Nanobody replacements against a Micromonospora flavin reductase

The surface covered by the starting nanobody had two parts: a helix face made of small side chains, a valine and a tyrosine, and a neighboring loop bearing leucine, threonine and tryptophan. The target was a flavin reductase from Micromonospora, possibly just one domain of it.

Target sequence: MNGGTRPHPASPDDHLPVTADWICSTCGADWPCATKQSRLLEEYGHDRAALGVYLASCLAAASAELRRVPVDVLQQRFTGWLPRQRRPF

Starting nanobody: QVQLQESGGGLVQAGSSLRLACAATGSISSLLSIGWYRQAPGKQRGMVAIILIGGILLYADSVKGRFTISRDNAKNTVYLQMNSLKPEDTATYYCHAFSLRSSSGVLPVRQYWGQGTQVTVSS

The predicted pose of the binder on its target:
């Protein structure tokens, strides 16, 4: 076995969106999946503004491809899981 | 790849206006978002205003009604019009963009930052 060279689904860092359905490449859930959500919170640490912009950017791209899904449903999916902050943006 | 260059910063009195510009090189059509962050000494960098790929505008609450972000596609440039400036707006302002690489199946995103332009608002 040539360890570490198999890309799917054994890679722990996959969990990326598959276009144009925006399904997780690793677990098949709607992206961002629970695993990706946890990794994003860890990666961005205390920079919630940057994470918010990243997800809003992804939402804008996904909205162009997932045209049959209502925008409020997509907004909840992409950003509704973010922890609430006390300070304005 | 994309390179971002800010201009338009300076020292002004409270109540004044400034207009920042961020000139982008490379393909601006590949950007998911482009806009402005700012960082004051001793503080974390915070979002100010962003244009998303669909034309959606985001503003920090502290600047709503005073700042306006806009884009001139012919000049490949994004502007931040800053009115009614306050001493608390003093910061280094950074242009930032997310780029989407076009690829089948997987969408990696890249970040680009400018070098920053200083805005100082005296009381």
């Amino acid at each position: 076995m040539n360890g570490g060279t198999r890309p799917h689904p054994a890679s722990p860092d996959d969990h990326l969106p598959v276009t144009a359905d925006w399904i997780c490449s690793t677990c098949g859930a709607d992206w961002p999946c629970a695993t990706k959500q946890s990794r994003l919170l860890e990666e961005y640490g205390h920079d919630r503004a940057a994470l918010g912009v990243y997800l809003a950017s992804c939402l804008a791209a996904a909205s162009a491809e997932l045209r049959r899904v209502p925008v409020d449903v997509l907004q909840q999916r992409f950003t509704g899981w973010l922890p609430r902050q006390r300070r304005p943006f | 790849q994309v390179q971002l260059q800010e201009s338009g910063g300076g020292l002004v009195q409270a109540g004044s206006s400034l207009r920042l510009a961020c000139a982008a090189t490379g393909s601006i059509s590949s950007l998911l978002s482009i806009g402005w962050y700012r960082q004051a000494p001793g503080k974390q960098r915070g979002m100010v205003a962003i244009i998303l790929i669909g034309g959606i505008l985001l503003y920090a609450d502290s600047v709503k009604g005073r700042f306006t972000i806009s884009r001139d596609n012919a000049k490949n440039t994004v502007y931040l019009q800053m009115n009614s400036l306050k001493p608390e707006d003093t910061a280094t302002y950074y242009c930032h963009a997310f780029s989407l690489r076009s690829s089948s199946g997987v969408l990696p995103v890249r970040q680009y930052w400018g070098q920053g332009t200083q805005v100082t608002v005296s009381s």

Numbering is sequential along each chain, with no antibody scheme applied. Every structure and outcome here was computed, and none came from a measurement.

On the helix, binder L32 lay against target S57 and binder S33 hydrogen-bonded to it. Binder M47, I50 and F98 gathered around target V53, binder F98 and V109 met target Y54, and binder L52 and I53 covered target A56 and A60, respectively. On the loop, the binder's CDR3 placed V106 against target L16 and L107 against target T19 and W22, while binder G105 made a backbone hydrogen bond with T19. Each trial was made from, and compared with, the best design so far, called the parent sequence.

Trial 1. L52W+G54R+G105A+V109F was disfavored by the calculation. Binder L52 had covered target A56, binder V109 had met target Y54, and binder G105 had bonded to the T19 backbone, while G54 had no steady partner. The variant could not be placed reliably. All four replacements added bulk, so crowding was plausible, but none could be blamed individually.

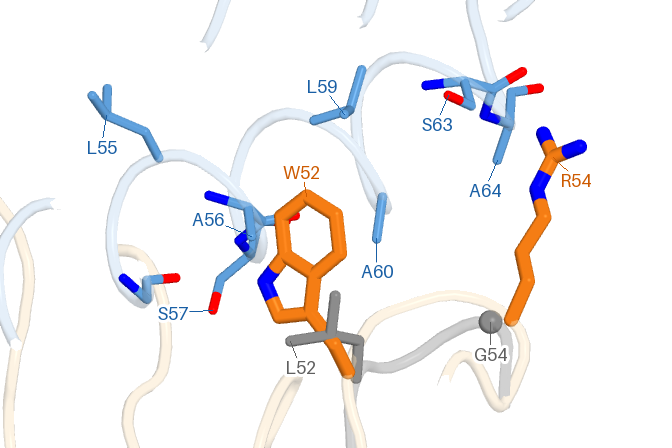
L52W and G54R overlaid on the parent's pose near target V53, A56 and A60, with old side chains gray, new ones orange and target residues blue. Here and below, any dashes link polar atoms that lie close in one sampled model; the text counts only contacts that most of the models share.

Trial 2. With L32E, computed binding went down. The CDR1 leucine had rested on target S57, and no dependable binding mode emerged with glutamate. A carboxylate is costly to remove from water, and this stretch of helix probably offered nothing to compensate.

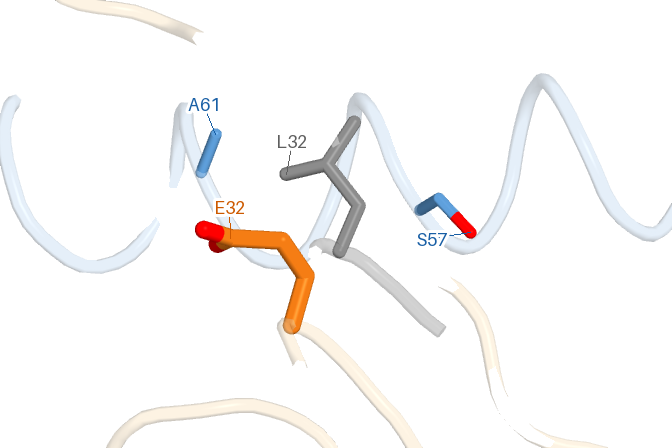
L32E beside target S57 and A61.

Trial 3. I50D was predicted to weaken binding. The CDR2 isoleucine had made a hydrophobic contact with target V53, and the variant's position was uncertain. Aspartate, short and charged, was presumably a poor partner for a valine side chain.

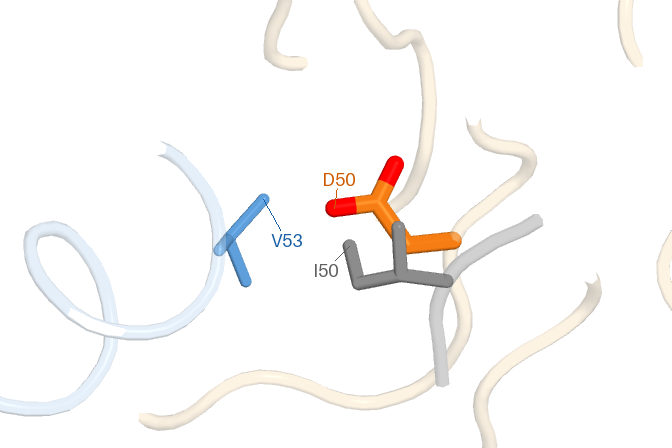
I50D beside target V53.

Trial 4. L32I+S33F+V106I+L107V was inferior by the score. The first two positions had held target S57 and the other two the loop at L16, T19 and W22, but the new contacts could not be resolved. Phenylalanine lacks serine's hydroxyl and valine has less reach than leucine, so either part of the site could have suffered.

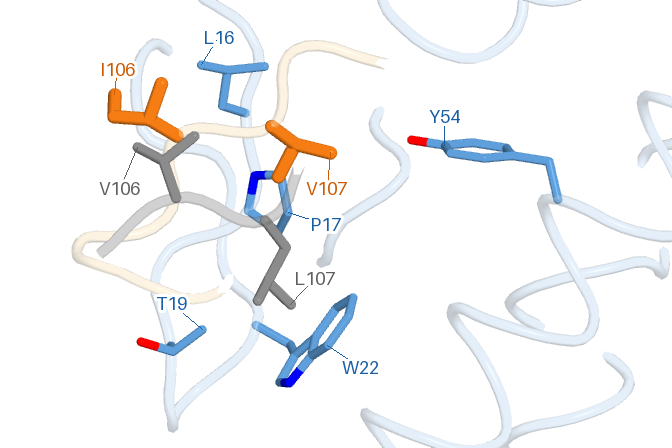
L107V and V106I with target L16, P17, T19 and W22.

Trial 5. F98Q was computed to be unfavorable. The CDR3 phenylalanine had spanned target V53 and Y54, and the glutamine variant found no well-defined fit. A flexible amide probably could not stand in for the ring's broad nonpolar face.

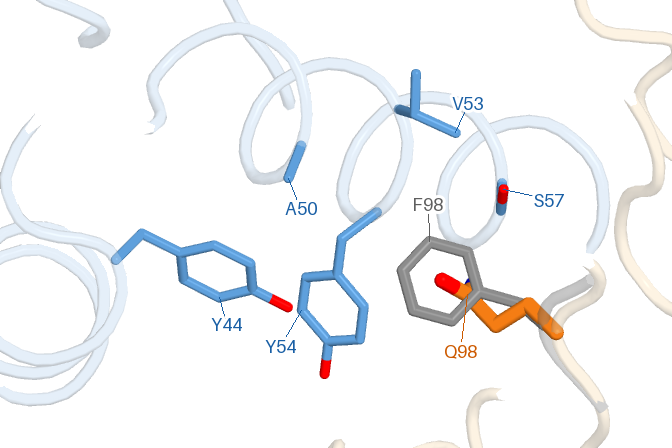
F98Q overlaid on the parent's pose near target V53, Y54 and S57.

Trial 6. L32T+S33R+F98H+G105Q lowered computed binding. These positions had engaged target S57, V53, Y54 and the T19 backbone, and no trustworthy complex was obtained afterward. More polarity over a largely nonpolar helix was one possible cause, and the loss of glycine's flexibility another.

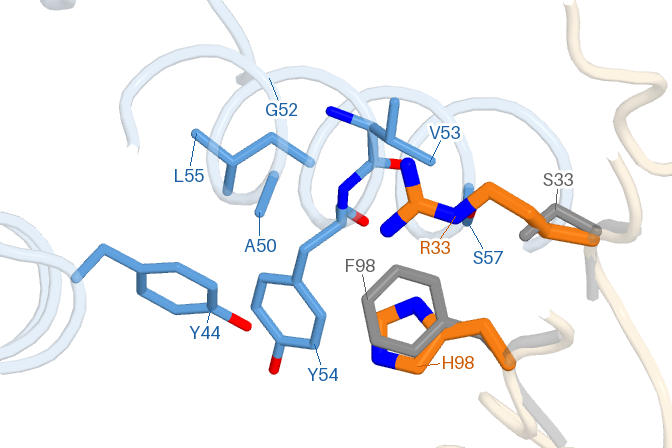
F98H and S33R overlaid on the parent's pose near target V53, Y54 and S57.

Trial 7. For L32F+I50T+L52V, the prediction was weaker binding. The original side chains had touched target S57, V53 and A56, respectively, while the new ones could not be located with confidence. Enlarging one and shortening two may have spoiled the match to the helix.

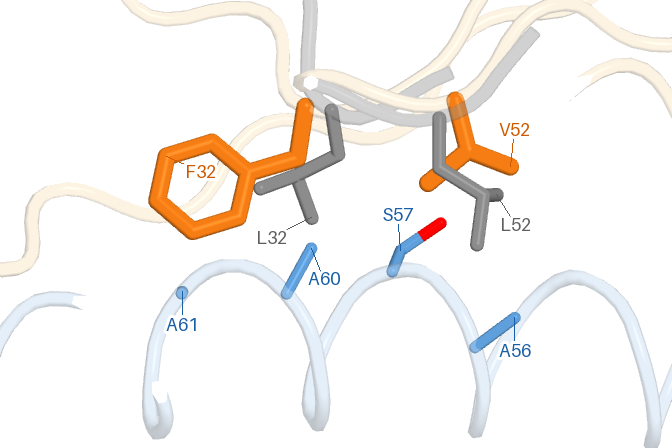
L52V and L32F with target A56, S57, A60 and A61.

Trial 8. L32Y was disfavored by the calculation, leaving the starting design as the parent sequence. Leucine's contact with target S57 gave way to an ill-defined arrangement. A rigid phenol ring may have been too large for that spot.

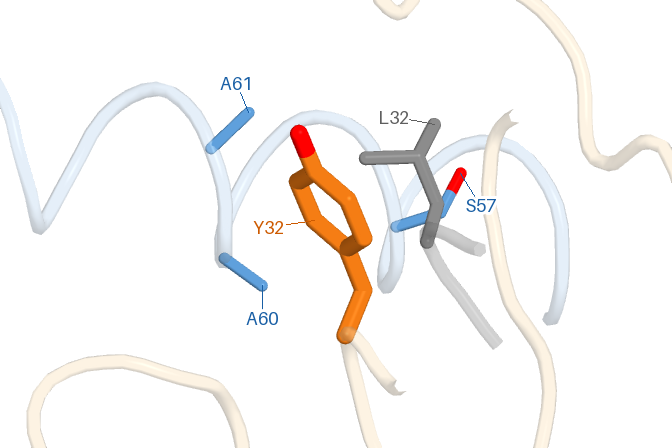
L32Y near target S57, A60 and A61.

Trial 9. I56E+V106I+V109L was superior by the score and became the parent sequence. Binder I106 kept the contact with target L16 and also reached S25, while binder L109 stayed on target Y54. Binder position 56 had no steady contact before or after. Slightly larger aliphatic side chains in CDR3 may have filled the interface better, although no replacement was tested alone.

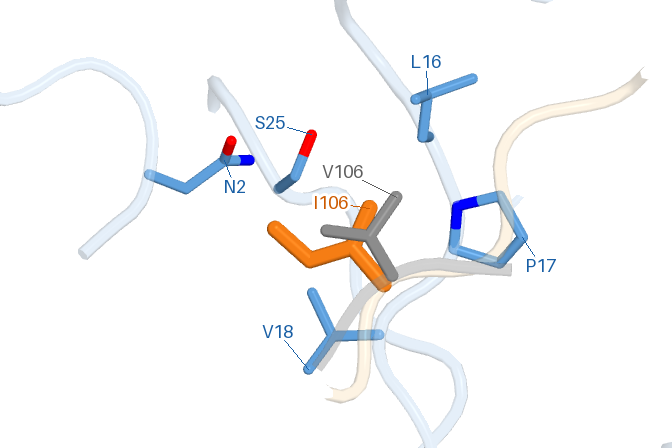
V106I with target L16, P17, V18 and S25.

Trial 10. Q111R was computed to be unfavorable. In the parent sequence, binder Q111 had hydrogen-bonded to target Y44, whereas the arginine variant had no reliable placement. Its greater length or positive charge may have been hard to accommodate.

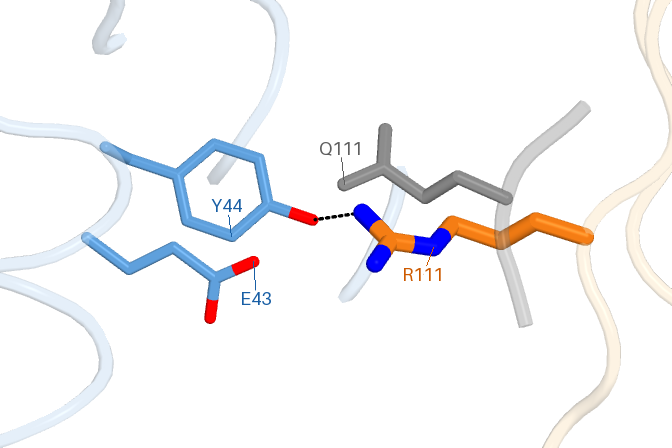
Q111R near target E43 and Y44.

Trial 11. With I28T+S104G+R110H+Q111E, computed binding went up, and all four replacements were carried forward. The binder shifted, the hydrogen bond from position 111 to target Y44 disappeared, and none of the new residues held a steady contact. The contacts did not explain the gain, but they suggested that this bond was dispensable.

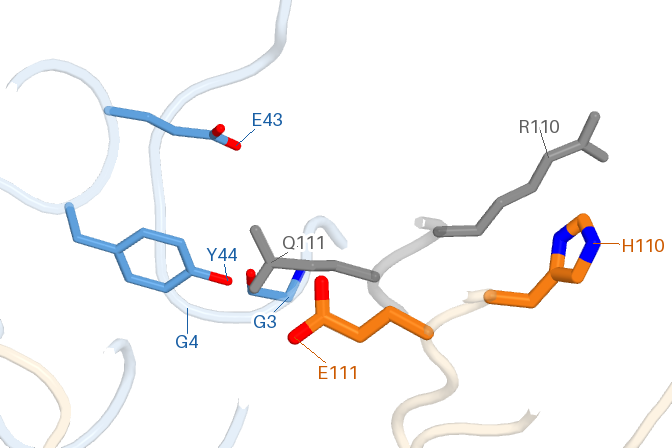
Q111E and R110H with target G3, G4, E43 and Y44.

Trial 12. L32K+F98T+G105D+L107M was far inferior by the score. Binder L32 and F98 had together covered target V53, Y54, S57 and A61. Binder G105 and L107 had made backbone bonds to target T19 and P17, with the leucine also lying against W22. No credible complex remained, perhaps because the helix and loop contacts were disturbed at once.

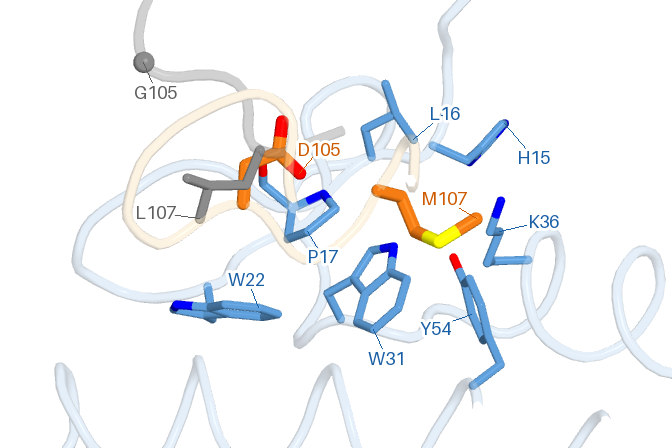
L107M and G105D overlaid on the parent's pose near target L16, P17 and W22.

Trial 13. L32G was predicted to weaken binding. Leucine had touched target S57 and A61, while glycine offered only a backbone hydrogen bond to S57. The binder moved, and its F98 also lost S57. New contacts from binder L58 to target F89 and from the G105 backbone to target T19 apparently did not make up for the poorer helix packing.

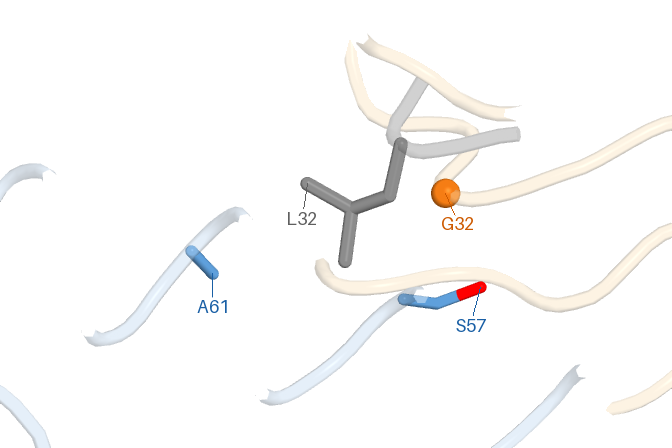
L32G beside target S57 and A61.

Trial 14. P108N was strongly favored by the calculation and entered the parent sequence. Proline had made no steady contact, but asparagine settled against target L16. Binder W113 gained a backbone hydrogen bond with target G4 and binder L58 reached target F89, although binder L107 stopped packing against target P17. Removing proline's constraint may have let CDR3 and the following strand align with the target's N-terminal segment.

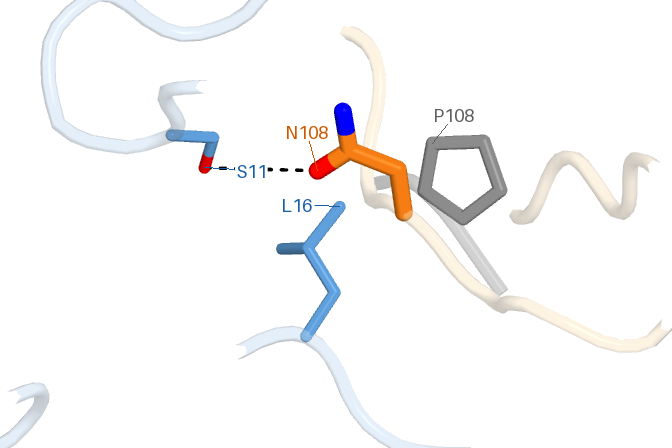
P108N near target S11 and L16.

Trial 15. F98A+R101D+I106S sent computed binding sharply down. The binder adopted a different orientation, in which A98 only grazed target A60 where phenylalanine had covered V53, Y54 and S57. Binder S106 lost target L16 and S25, and position 101 remained without a steady partner. Stripping away two hydrophobic anchors was the likely cause.

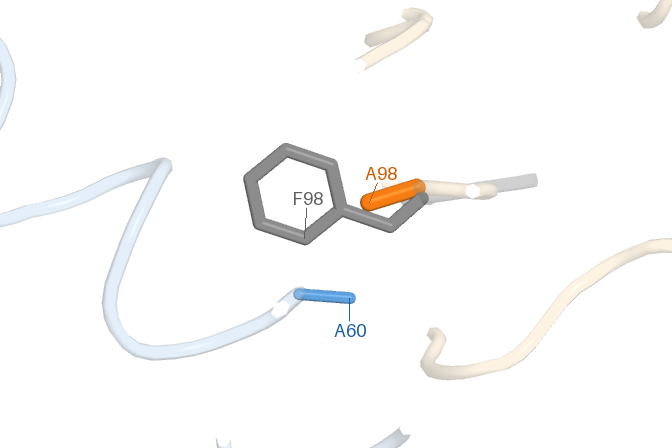
F98A near target A60, with the old binder overlaid on the new pose.

Trial 16. L58M+I106W+L109V+E111Q was predicted to weaken binding greatly. Binder position 58 moved from target F89 to V53, and binder W106 retained target L16 and S25. Binder V109 kept target Y54 but lost C58, and Q111 lacked the backbone bond that E111 had by then formed with target R6. The shifted binder regained packing on target P17 but lost contacts with A61 and M1. These scattered losses probably mattered, though they could not be traced to one replacement.

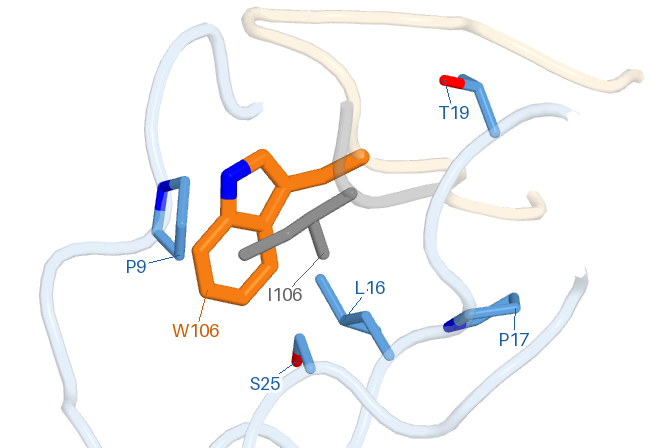
I106W with target L16, P17, T19 and S25.

Trial 17. I50Y+L52M+F98Y left computed binding about the same and was not kept. Binder Y50 stayed on target V53, M52 touched both V53 and A56, and Y98 preserved the ring's contacts while adding a hydrogen bond to target Y44. As the binder shifted, its M47 engaged target D47, A50 and V53, but contacts with target M1 and F89 were lost. The gains and losses seemed to cancel.

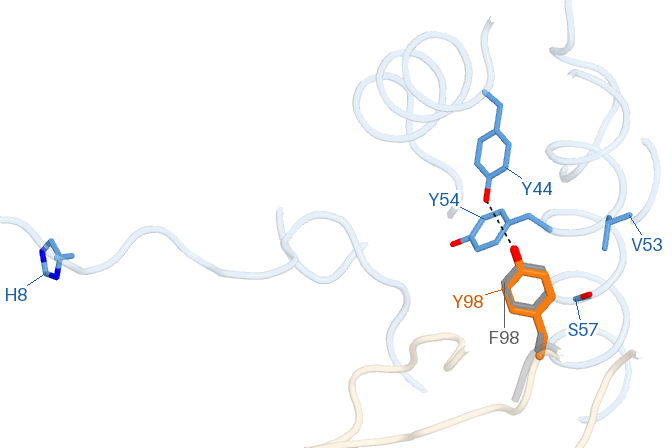
F98Y with target Y44, V53, Y54 and S57.

Trial 18. E56G+N108R+L109I was roughly level by the score, so the parent sequence stayed. Binder R108 kept target L16 and formed a salt bridge with D13, binder I109 retained target Y54 and C58, and binder position 56 still had no steady contact. Additional packing appeared on target A60, V53 and P17. Exposed salt bridges often contribute little, but the contacts did not otherwise explain the lack of gain.

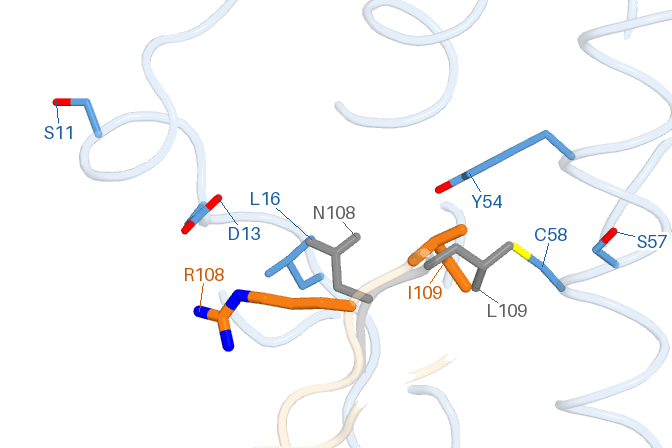
L109I and N108R with target D13, L16, Y54 and C58.

The best design was the one from trial 14, carrying I28T+I56E+S104G+V106I+P108N+V109L+R110H+Q111E. It was far superior to the start by the score, and its interface was predicted with confidence.

Final nanobody: QVQLQESGGGLVQAGSSLRLACAATGSTSSLLSIGWYRQAPGKQRGMVAIILIGGELLYADSVKGRFTISRDNAKNTVYLQMNSLKPEDTATYYCHAFSLRSSGGILNLHEYWGQGTQVTVSS

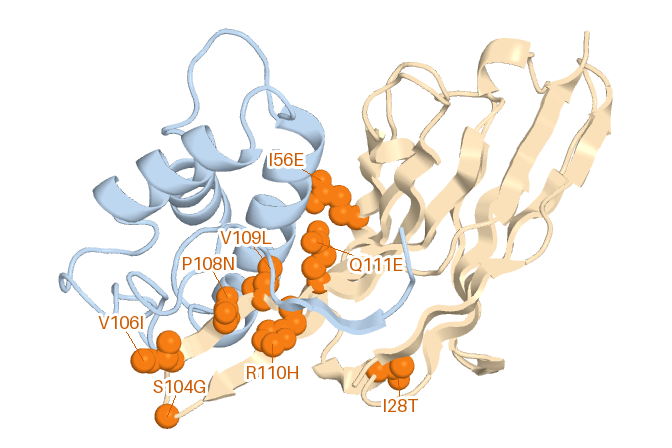
The final complex, with the target pale blue, the binder pale orange and the side chains that differ from the start as orange spheres.

On the target's helix, the predictions favored closely fitting, mostly nonpolar side chains. Binder L32 over target S57 and A61 was preferred to glutamate, tyrosine or glycine, with binder S33 supplying a hydrogen bond beside it. An aromatic ring at binder position 98 suited target V53 and Y54, supported by hydrophobic residues at 50 and 52 and leucine at 109. Tyrosines at 50 and 98, methionine at 52 and isoleucine at 109 were tolerated in the combinations tried.

Along the target's loop and N-terminal segment, the favored design used binder G105, I106 and L107, with backbone bonds to target T19 and P17, and paired the backbones of binder E111 and W113 with target R6 and G4. Binder R45, Y94 and W113 met target M1, and binder L58 met target F89. Asparagine in place of proline at 108 was the only replacement to give a predicted gain on its own. The calculations argued against acidic residues at 32 or 50, arginine at 111 and loss of the large ring at 98, and they did not reliably reward an extra hydrogen bond or salt bridge.